# Side-chain swaps in a minibinder against a DUF4258 domain-containing protein

The target is a DUF4258 domain-containing protein, represented here by a sequence that may be a single domain of it.

Target sequence: MDSPSNRSRTLSEVIPDFGFHKITIRRHAFEQMYIRRISEDDIEEIILTGKVIEQYPDDYPLPSYLICGFARARMLHVVAAFNCDAGDIIVITAYEPDDDHFVSGKTRREL

The starting design is a minibinder of 89 residues: GEEEEEEIEELKALVEARYQKSLELLEKASEGLGENSPEYNRLLTKLELFDEFFYDLLEKGEVSIEDLRRAASWLEKITAELKEFLKSR

Folding the sequences together gives this model.
């Protein structure tokens, strides 16, 4: 039996009636992916199986989410907005988290 | 009524002013090496989404007082984030 508490919900578990969706990668997010060698498959993996670690329900015009997961043994963050009217997930940016901001939650500190 | 219409016009002016301020700060944030930063790209993309969605609502005449208040409040947060980014670079 899974542990369904608030610990580690996927995007589909956070958004009610999360049915059809399309993933749109905007140009600047795509450029960051290229620089950091993050593939579109990596992004899809994070969006589908990663854990929502922050939510920004007051973002305008669309609510957005910070998603953390692993793709090809790399911990990645994806920031995405969800357009529920279109069923569209819009990738805002993607990167490897640094130690200064996420050590306690997602990345072990290095000695 | 009259007070509601006046509030809408005041809120539109506030949103426009904050949006213009955010664009000024964004341009400054892009200077040097800033434009490669994930934080810069997040802020840039969010402002692009704002431009697409908000002005579409204005064109359709579908902007409510609630939309304007949300937009104004959000732009204040974006402006603060941009200022913080500029201090930290």
């Amino acid at each position: 039996m899974d542990s369904p508490s608030n610990r580690s919900r996927t995007l589909s578990e956070v958004i009610p009636d999360f049915g059809f969706h399309k993933i749109t990668i905007r140009r600047h997010a795509f450029e960051q992916m290229y620089i950091r060698r993050i593939s579109e498959d990596d992004i899809e993996e994070i969006i589908l199986t990663g854990k929502v670690i922050e939510q920004y329900p007051d973002d305008y015009p669309l609510p957005s989410y910070l998603i953390c997961g692993f793709a090809r043994a790399r911990m990645l963050h994806v920031v995405a907005a969800f357009n529920c009217d279109a069923g569209d997930i819009i990738v805002i940016t993607a990167y490897e988290p640094d130690d200064d901001h996420f050590v306690s939650g997602k990345t072990r500190r290095e000695l | 009524g009259e007070e509601e219409e006046e509030e809408i016009e005041e809120l539109k002016a506030l949103v426009e002013a904050r949006y213009q301020k955010s664009l000024e700060l964004l341009e400054k944030a892009s200077e040097g090496l800033g434009e490669n930063s994930p934080e810069y790209n997040r802020l840039l993309t969010k402002l692009e989404l704002f431009d697409e969605f908000f002005y579409d609502l204005l064109e359709k005449g579908e902007v409510s007082i609630e939309d304007l208040r949300r937009a104004a409040s959000w732009l204040e947060k974006i402006t603060a984030e941009l200022k913080e980014f500029l201090k930290s670079r």

The site on the target includes a strand surface bearing Y56, V79, I92, T93 and Y95, a polar patch around R26 and H28, and a loop in which acidic D58 and D59 precede Y60, P61 and L62. The binder meets it mainly through its second and third helices.

All structures and binding effects described here are computed, and none has been checked by experiment. Each step makes one or more swaps in the baseline, the best binder design up to that point, and is judged against it.

## Step 1: E35Y, P38L, L44R and E52V

Binder E35 grazes target Q32, while P38, L44 and E52 engage target Y95, H28 and R26 respectively, the last through a salt bridge. Predicted binding is far weaker after these swaps, and the starting design stays. The model cannot place the variant reliably, so no single swap can be blamed.

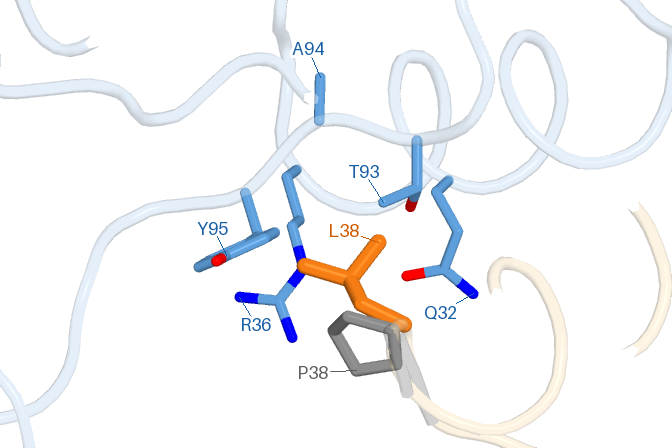
P38L, with the variant laid onto the earlier pose, showing the old side chain in gray, the new one in orange, and target residues including Q32 and Y95 in blue. Here and below, any dashes link polar atoms that lie close in one sampled model; the text goes by what most predictions agree on, which may be fewer bonds.

## Step 2: E35Q, L44F, K46F and E48G

Binder E35 and L44 lie by target Q32 and H28. Binder K46 pairs with target D59 and touches I92, and binder E48 pairs with target R26. The variant is much less likely to bind, by the model, and is dropped. Again no dependable pose emerges, perhaps because the salt bridges are removed, though the swaps cannot be separated.

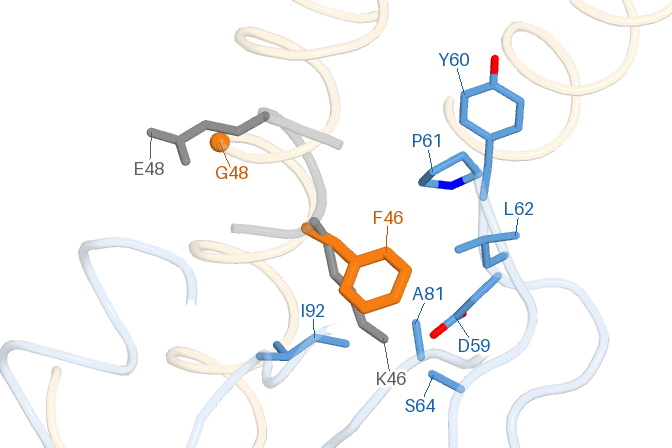
K46F and E48G, shown with target residues including D59, Y60 and I92.

## Step 3: L44F, L49D, F53Y and R70A

Binder L44 rests against target H28, L49 against target R26, and F53 against target P61 and L62. Binder R70 touches target Y60 and hydrogen-bonds to the D59 backbone. This combination comes out far behind in the prediction and is discarded.

In a shifted pose, F44 still meets target H28 and D49 pairs with target R26, but Y53 and A70 find no lasting partner, and binder F50 leaves target Y60. New contacts elsewhere apparently fail to offset a looser hold on that loop.

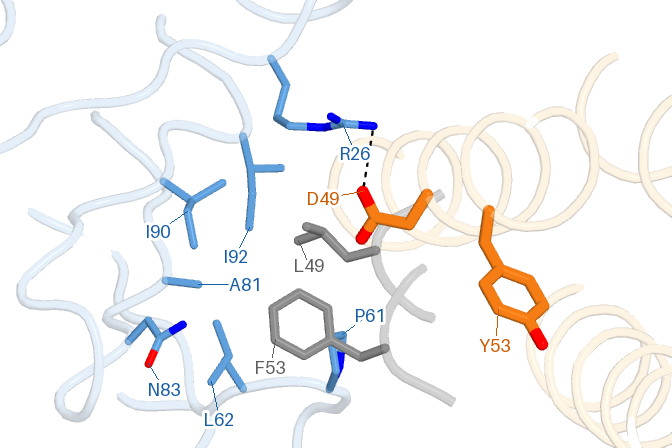
L49D and F53Y, with target residues including R26, P61 and L62.

## Step 4: P38G, N41S, F53M and W74F

On the target, P38 contacts Y95, N41 contacts H28 and Q32, F53 covers P61 and L62, and W74 covers D59 and Y60. Together the swaps are predicted to strengthen binding, and all four enter the baseline.

M53 and F74 keep their predecessors' partners, G38 only skims target Y95 and D98, and S41 hydrogen-bonds to target T93. Binder E39 gains target H101 and a salt bridge with R108, while binder R42 trades target I92 for Y56. Smaller side chains may let the helices settle more favorably, but the credit belongs to the group.

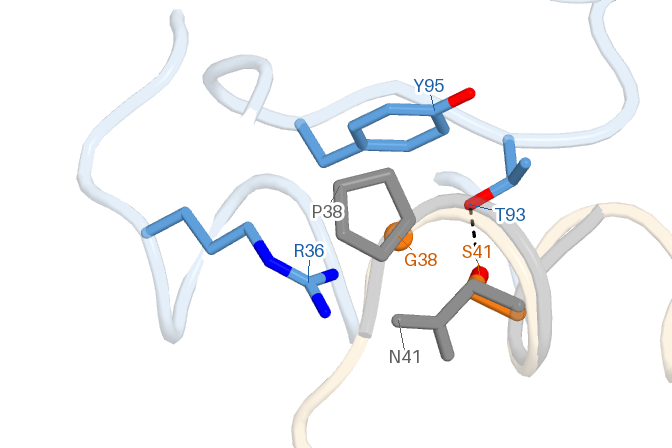
N41S and P38G, with the old binder laid onto the new pose, beside target R36, T93 and Y95.

## Step 5: R42A

Binder R42 lies across target Y56 and V79, near the similarly positive target R108. With alanine, predicted binding is essentially unchanged, and the baseline keeps arginine. A42 makes only faint contact with target I92 and T93, while binder T45 and K46 gain contacts with target I92. These gains and relief from charge repulsion may balance the lost packing.

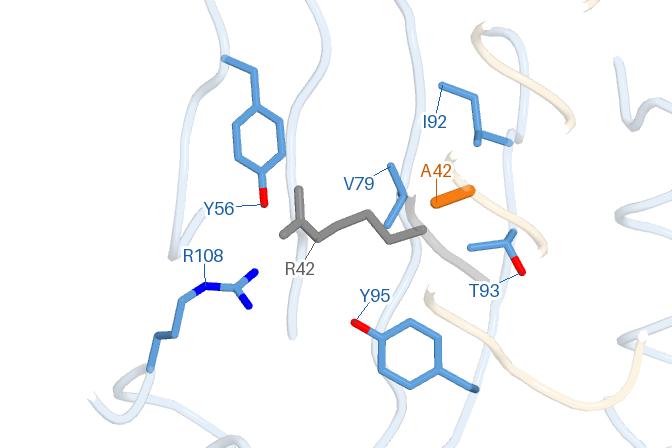
R42A, with target residues including Y56, V79 and R108.

## Step 6: R42L

Leucine now replaces the same arginine over target Y56 and V79. Computed binding goes down sharply, so R42 stays. L42 contacts target V79, I92 and T93, but binder E39 loses target H101 and R108. Since alanine is tolerated, the missing charge is an unlikely cause; branched bulk may instead disturb the seating of the helix.

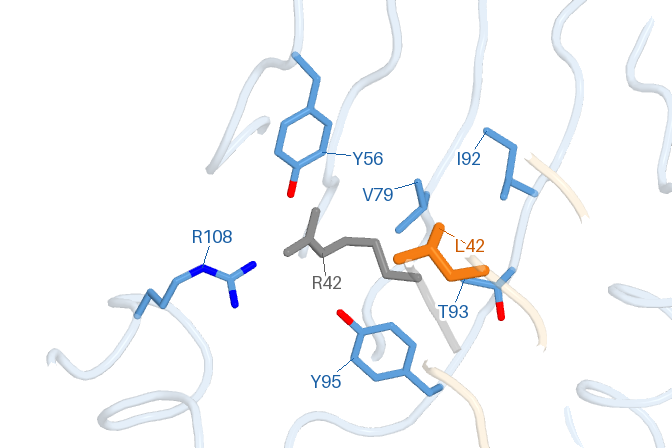
R42L, with target residues including V79, I92 and T93.

## Step 7: F50L

Binder F50, on the second helix, sits against target Y60. Leucine here is predicted to weaken binding greatly and is not kept. L50 still reaches Y60, yet binder D67 loses its hydrogen bond to that tyrosine, and binder R42 and K46 leave target Y56. The aromatic ring probably provides a fit on which neighboring contacts depend.

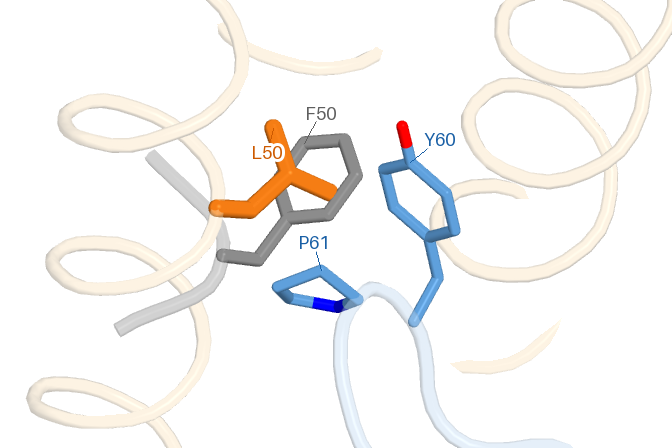
F50L beside target Y60 and P61.

## Step 8: R70L

In this baseline, R70 on the binder's third helix leans on target Y60. The leucine variant comes out behind in the prediction, leaving the baseline intact. L70 also touches Y60, so the contacts do not explain the loss. A polar side chain may better suit the edge of this acidic loop.

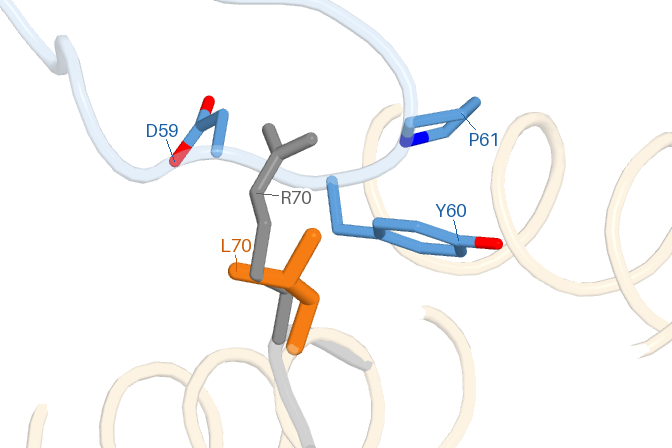
R70L beside target D59, Y60 and P61.

## Step 9: E48M

Binder E48 has only glancing contact with target R26 and H28 at this stage. Predicted binding is weaker with methionine, and glutamate remains. M48 settles against target I92, and the binder adopts a different pose. An acid near target R26 may help orient the helix, whereas a hydrophobic chain may draw it toward the strand surface.

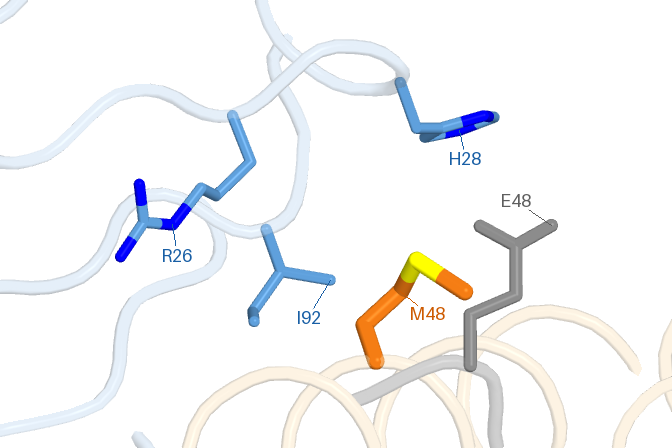
E48M with target R26, H28 and I92.

## Step 10: S73A

Binder S73, in the third helix, has no consistent partner on the target. Computed binding goes up with alanine, which joins the baseline. A73 has no such partner either, so contacts cannot account for the gain. Alanine favors helices more than serine does and may steady the segment carrying binder R70 and F74.

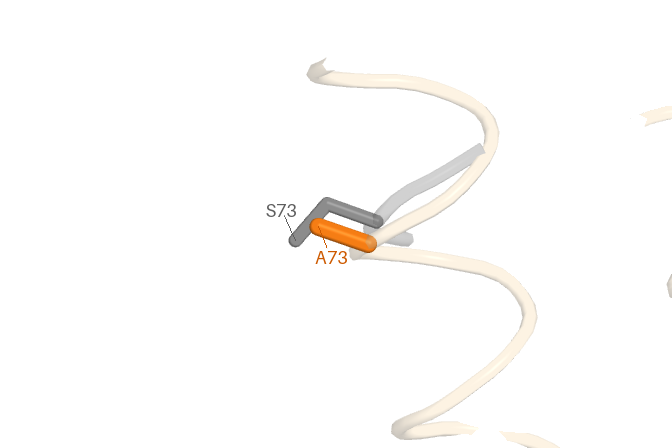
S73A, with no target residue near enough to be drawn.

## Step 11: E48D

This swap shortens binder E48, still only loosely in touch with target R26 and H28, while preserving its charge. The prediction is about level, and E48 is retained. D48 forms a salt bridge with target R26. Taken with the methionine result, this suggests that charge matters more here than length.

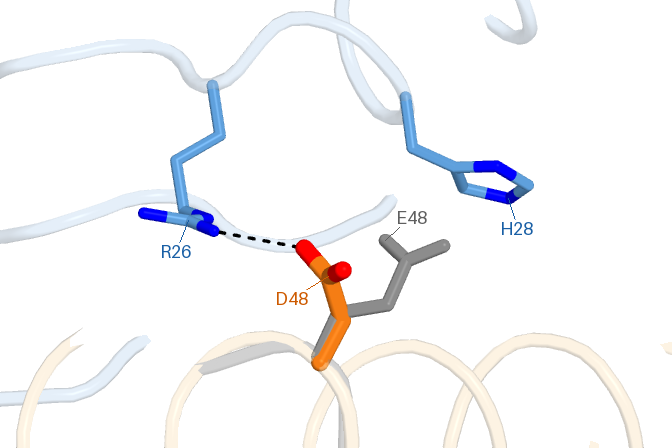
E48D beside target R26 and H28.

## Step 12: T45G

Binder T45 presses against target H28, I92 and T93. With glycine the design is more likely to bind, by the model, and becomes the baseline. G45 itself scarcely meets the target, but binder S41, L44 and E48 all gain contacts with target H28. Although glycine usually destabilizes a helix, removing this side chain may allow its neighbors a closer approach.

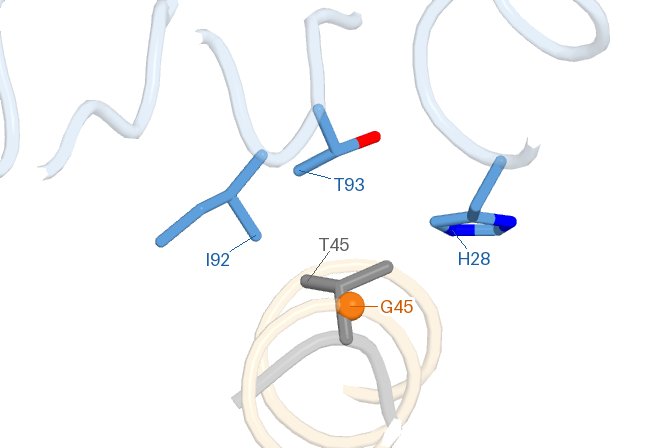
T45G with target H28, I92 and T93.

## Step 13: L49A

Binder L49 spans target R26 and I92. Trimming it leaves predicted binding much as it was, and the swap is not adopted. A49 holds only I92. Binder residues 37 to 39 gain hydrogen bonds to target D98 as binder S41 loses those to target H28, an exchange that may roughly cancel.

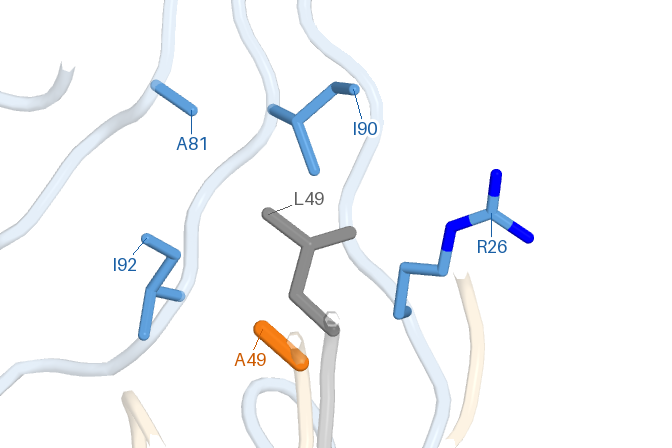
L49A with target R26, A81, I90 and I92.

## Step 14: F74Y

Binder F74 lies over target D59 and Y60, and tyrosine adds a hydroxyl to its ring. The variant comes out neither ahead nor behind in the prediction, so F74 stays. Y74 keeps the same partners, which suggests that the shared ring does the work.

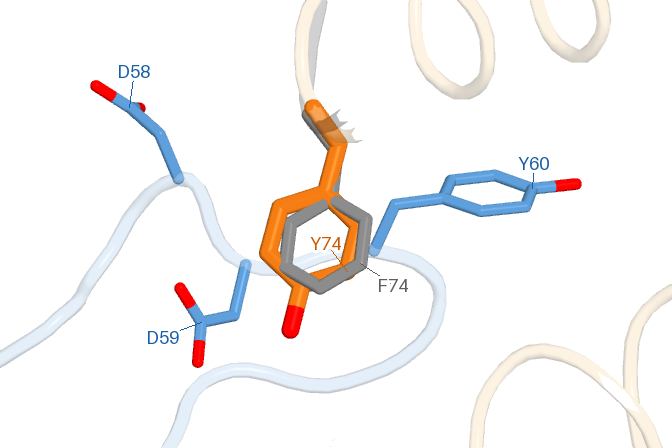
F74Y beside target D58, D59 and Y60.

## Step 15: R70H

Binder R70 now both touches target Y60 and hydrogen-bonds to the backbone of target D59. Computed binding holds steady with histidine, and the baseline is unchanged. H70 contacts target D58 and Y60 and bonds to the D58 backbone. Unlike leucine, histidine offers side-chain hydrogen bonding as well as packing, which may explain why it is tolerated.

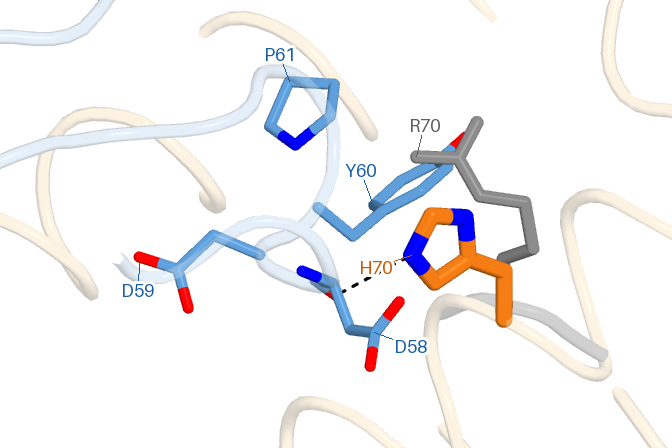
R70H with target D58, D59, Y60 and P61.

## Step 16: G38P, R42E, G45N and E52D

Binder G38 brushes target Y95 and D98, and G45 brushes target H28 and I92. Binder R42 covers target Y56 and V79, while E52 pairs with target R26. The set is predicted to weaken binding and is left out.

P38 meets target Y95, E42 keeps target V79, N45 bonds to the target I92 backbone, and D52 preserves the salt bridge. However, binder E39 loses its bridge to target R108, and binder S41 loses hydrogen bonds to target H28 and T93. Refilling the space at the glycines may be responsible, but no swap is tested alone.

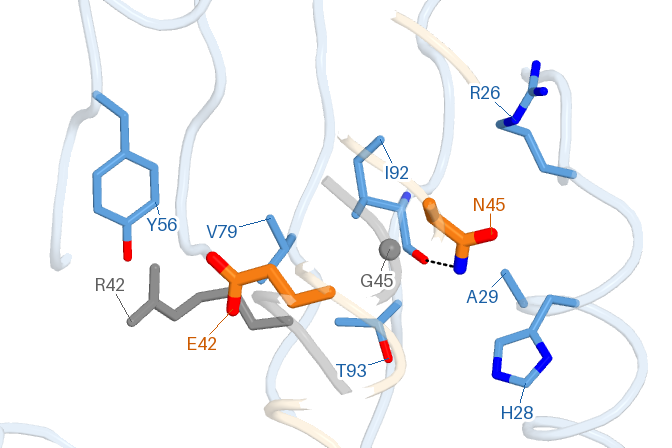
R42E and G45N, with target residues including H28, V79 and I92.

## Step 17: E52S

Binder E52 lies along target R26 and forms a salt bridge with it. Serine makes no appreciable difference to predicted binding, and glutamate is kept. S52 hydrogen-bonds to the same arginine, so a neutral polar contact seems sufficient, perhaps because binder E48 supplies a nearby charge.

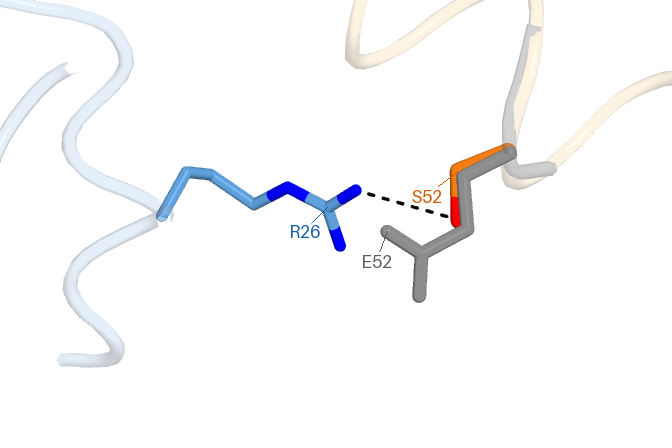
E52S beside target R26.

## The design carrying P38G, N41S, T45G, F53M, S73A and W74F

The best design overall is the baseline reached in step 12, which combines the swaps of steps 4, 10 and 12. Its predicted binding is far stronger than that of the starting design, and its interface is modeled with confidence.

Final sequence: GEEEEEEIEELKALVEARYQKSLELLEKASEGLGENSGEYSRLLGKLELFDEMFYDLLEKGEVSIEDLRRAAAFLEKITAELKEFLKSR

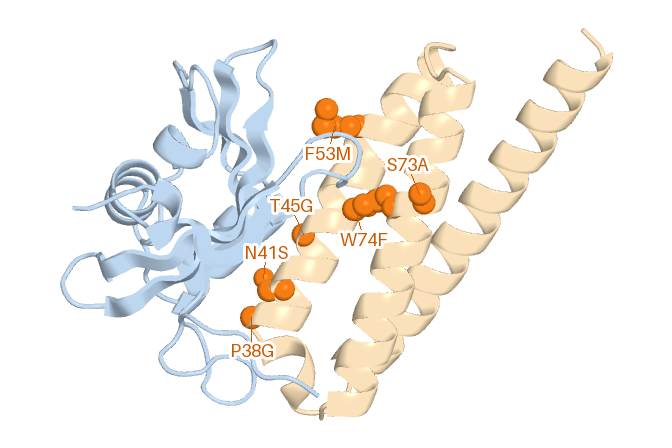
The whole final complex, with the target in pale blue, the binder in pale orange, and side chains that differ from the start as orange spheres.

## What the predictions favor

The predictions favor a binder that surrounds target Y60, here with F50, F54, D67, R70, A71 and F74, while M53 covers target P61 and L62, and K46 and K77 pair with target D59. Binder position 50 prefers phenylalanine to leucine, position 74 accepts phenylalanine or tyrosine, and position 70 does best with a side chain that can both pack and donate a hydrogen bond. Nearby, alanine is favored over serine at 73.

Along the second helix, the model favors small residues facing target H28 and the strands: glycine at 45 and, on the evidence of grouped swaps only, glycine at 38 and serine at 41. Binder E39 complements target R108, and either acid at 48 suits target R26. Positions 42 and 49 each tolerate alanine, and 52 tolerates serine.

The swaps to avoid, by these predictions, are leucine at 42, 50 or 70 and methionine at 48. Each still touches the target in the model, yet predicted binding falls, so a hydrophobic contact is best judged together with its effect on the rest of the interface.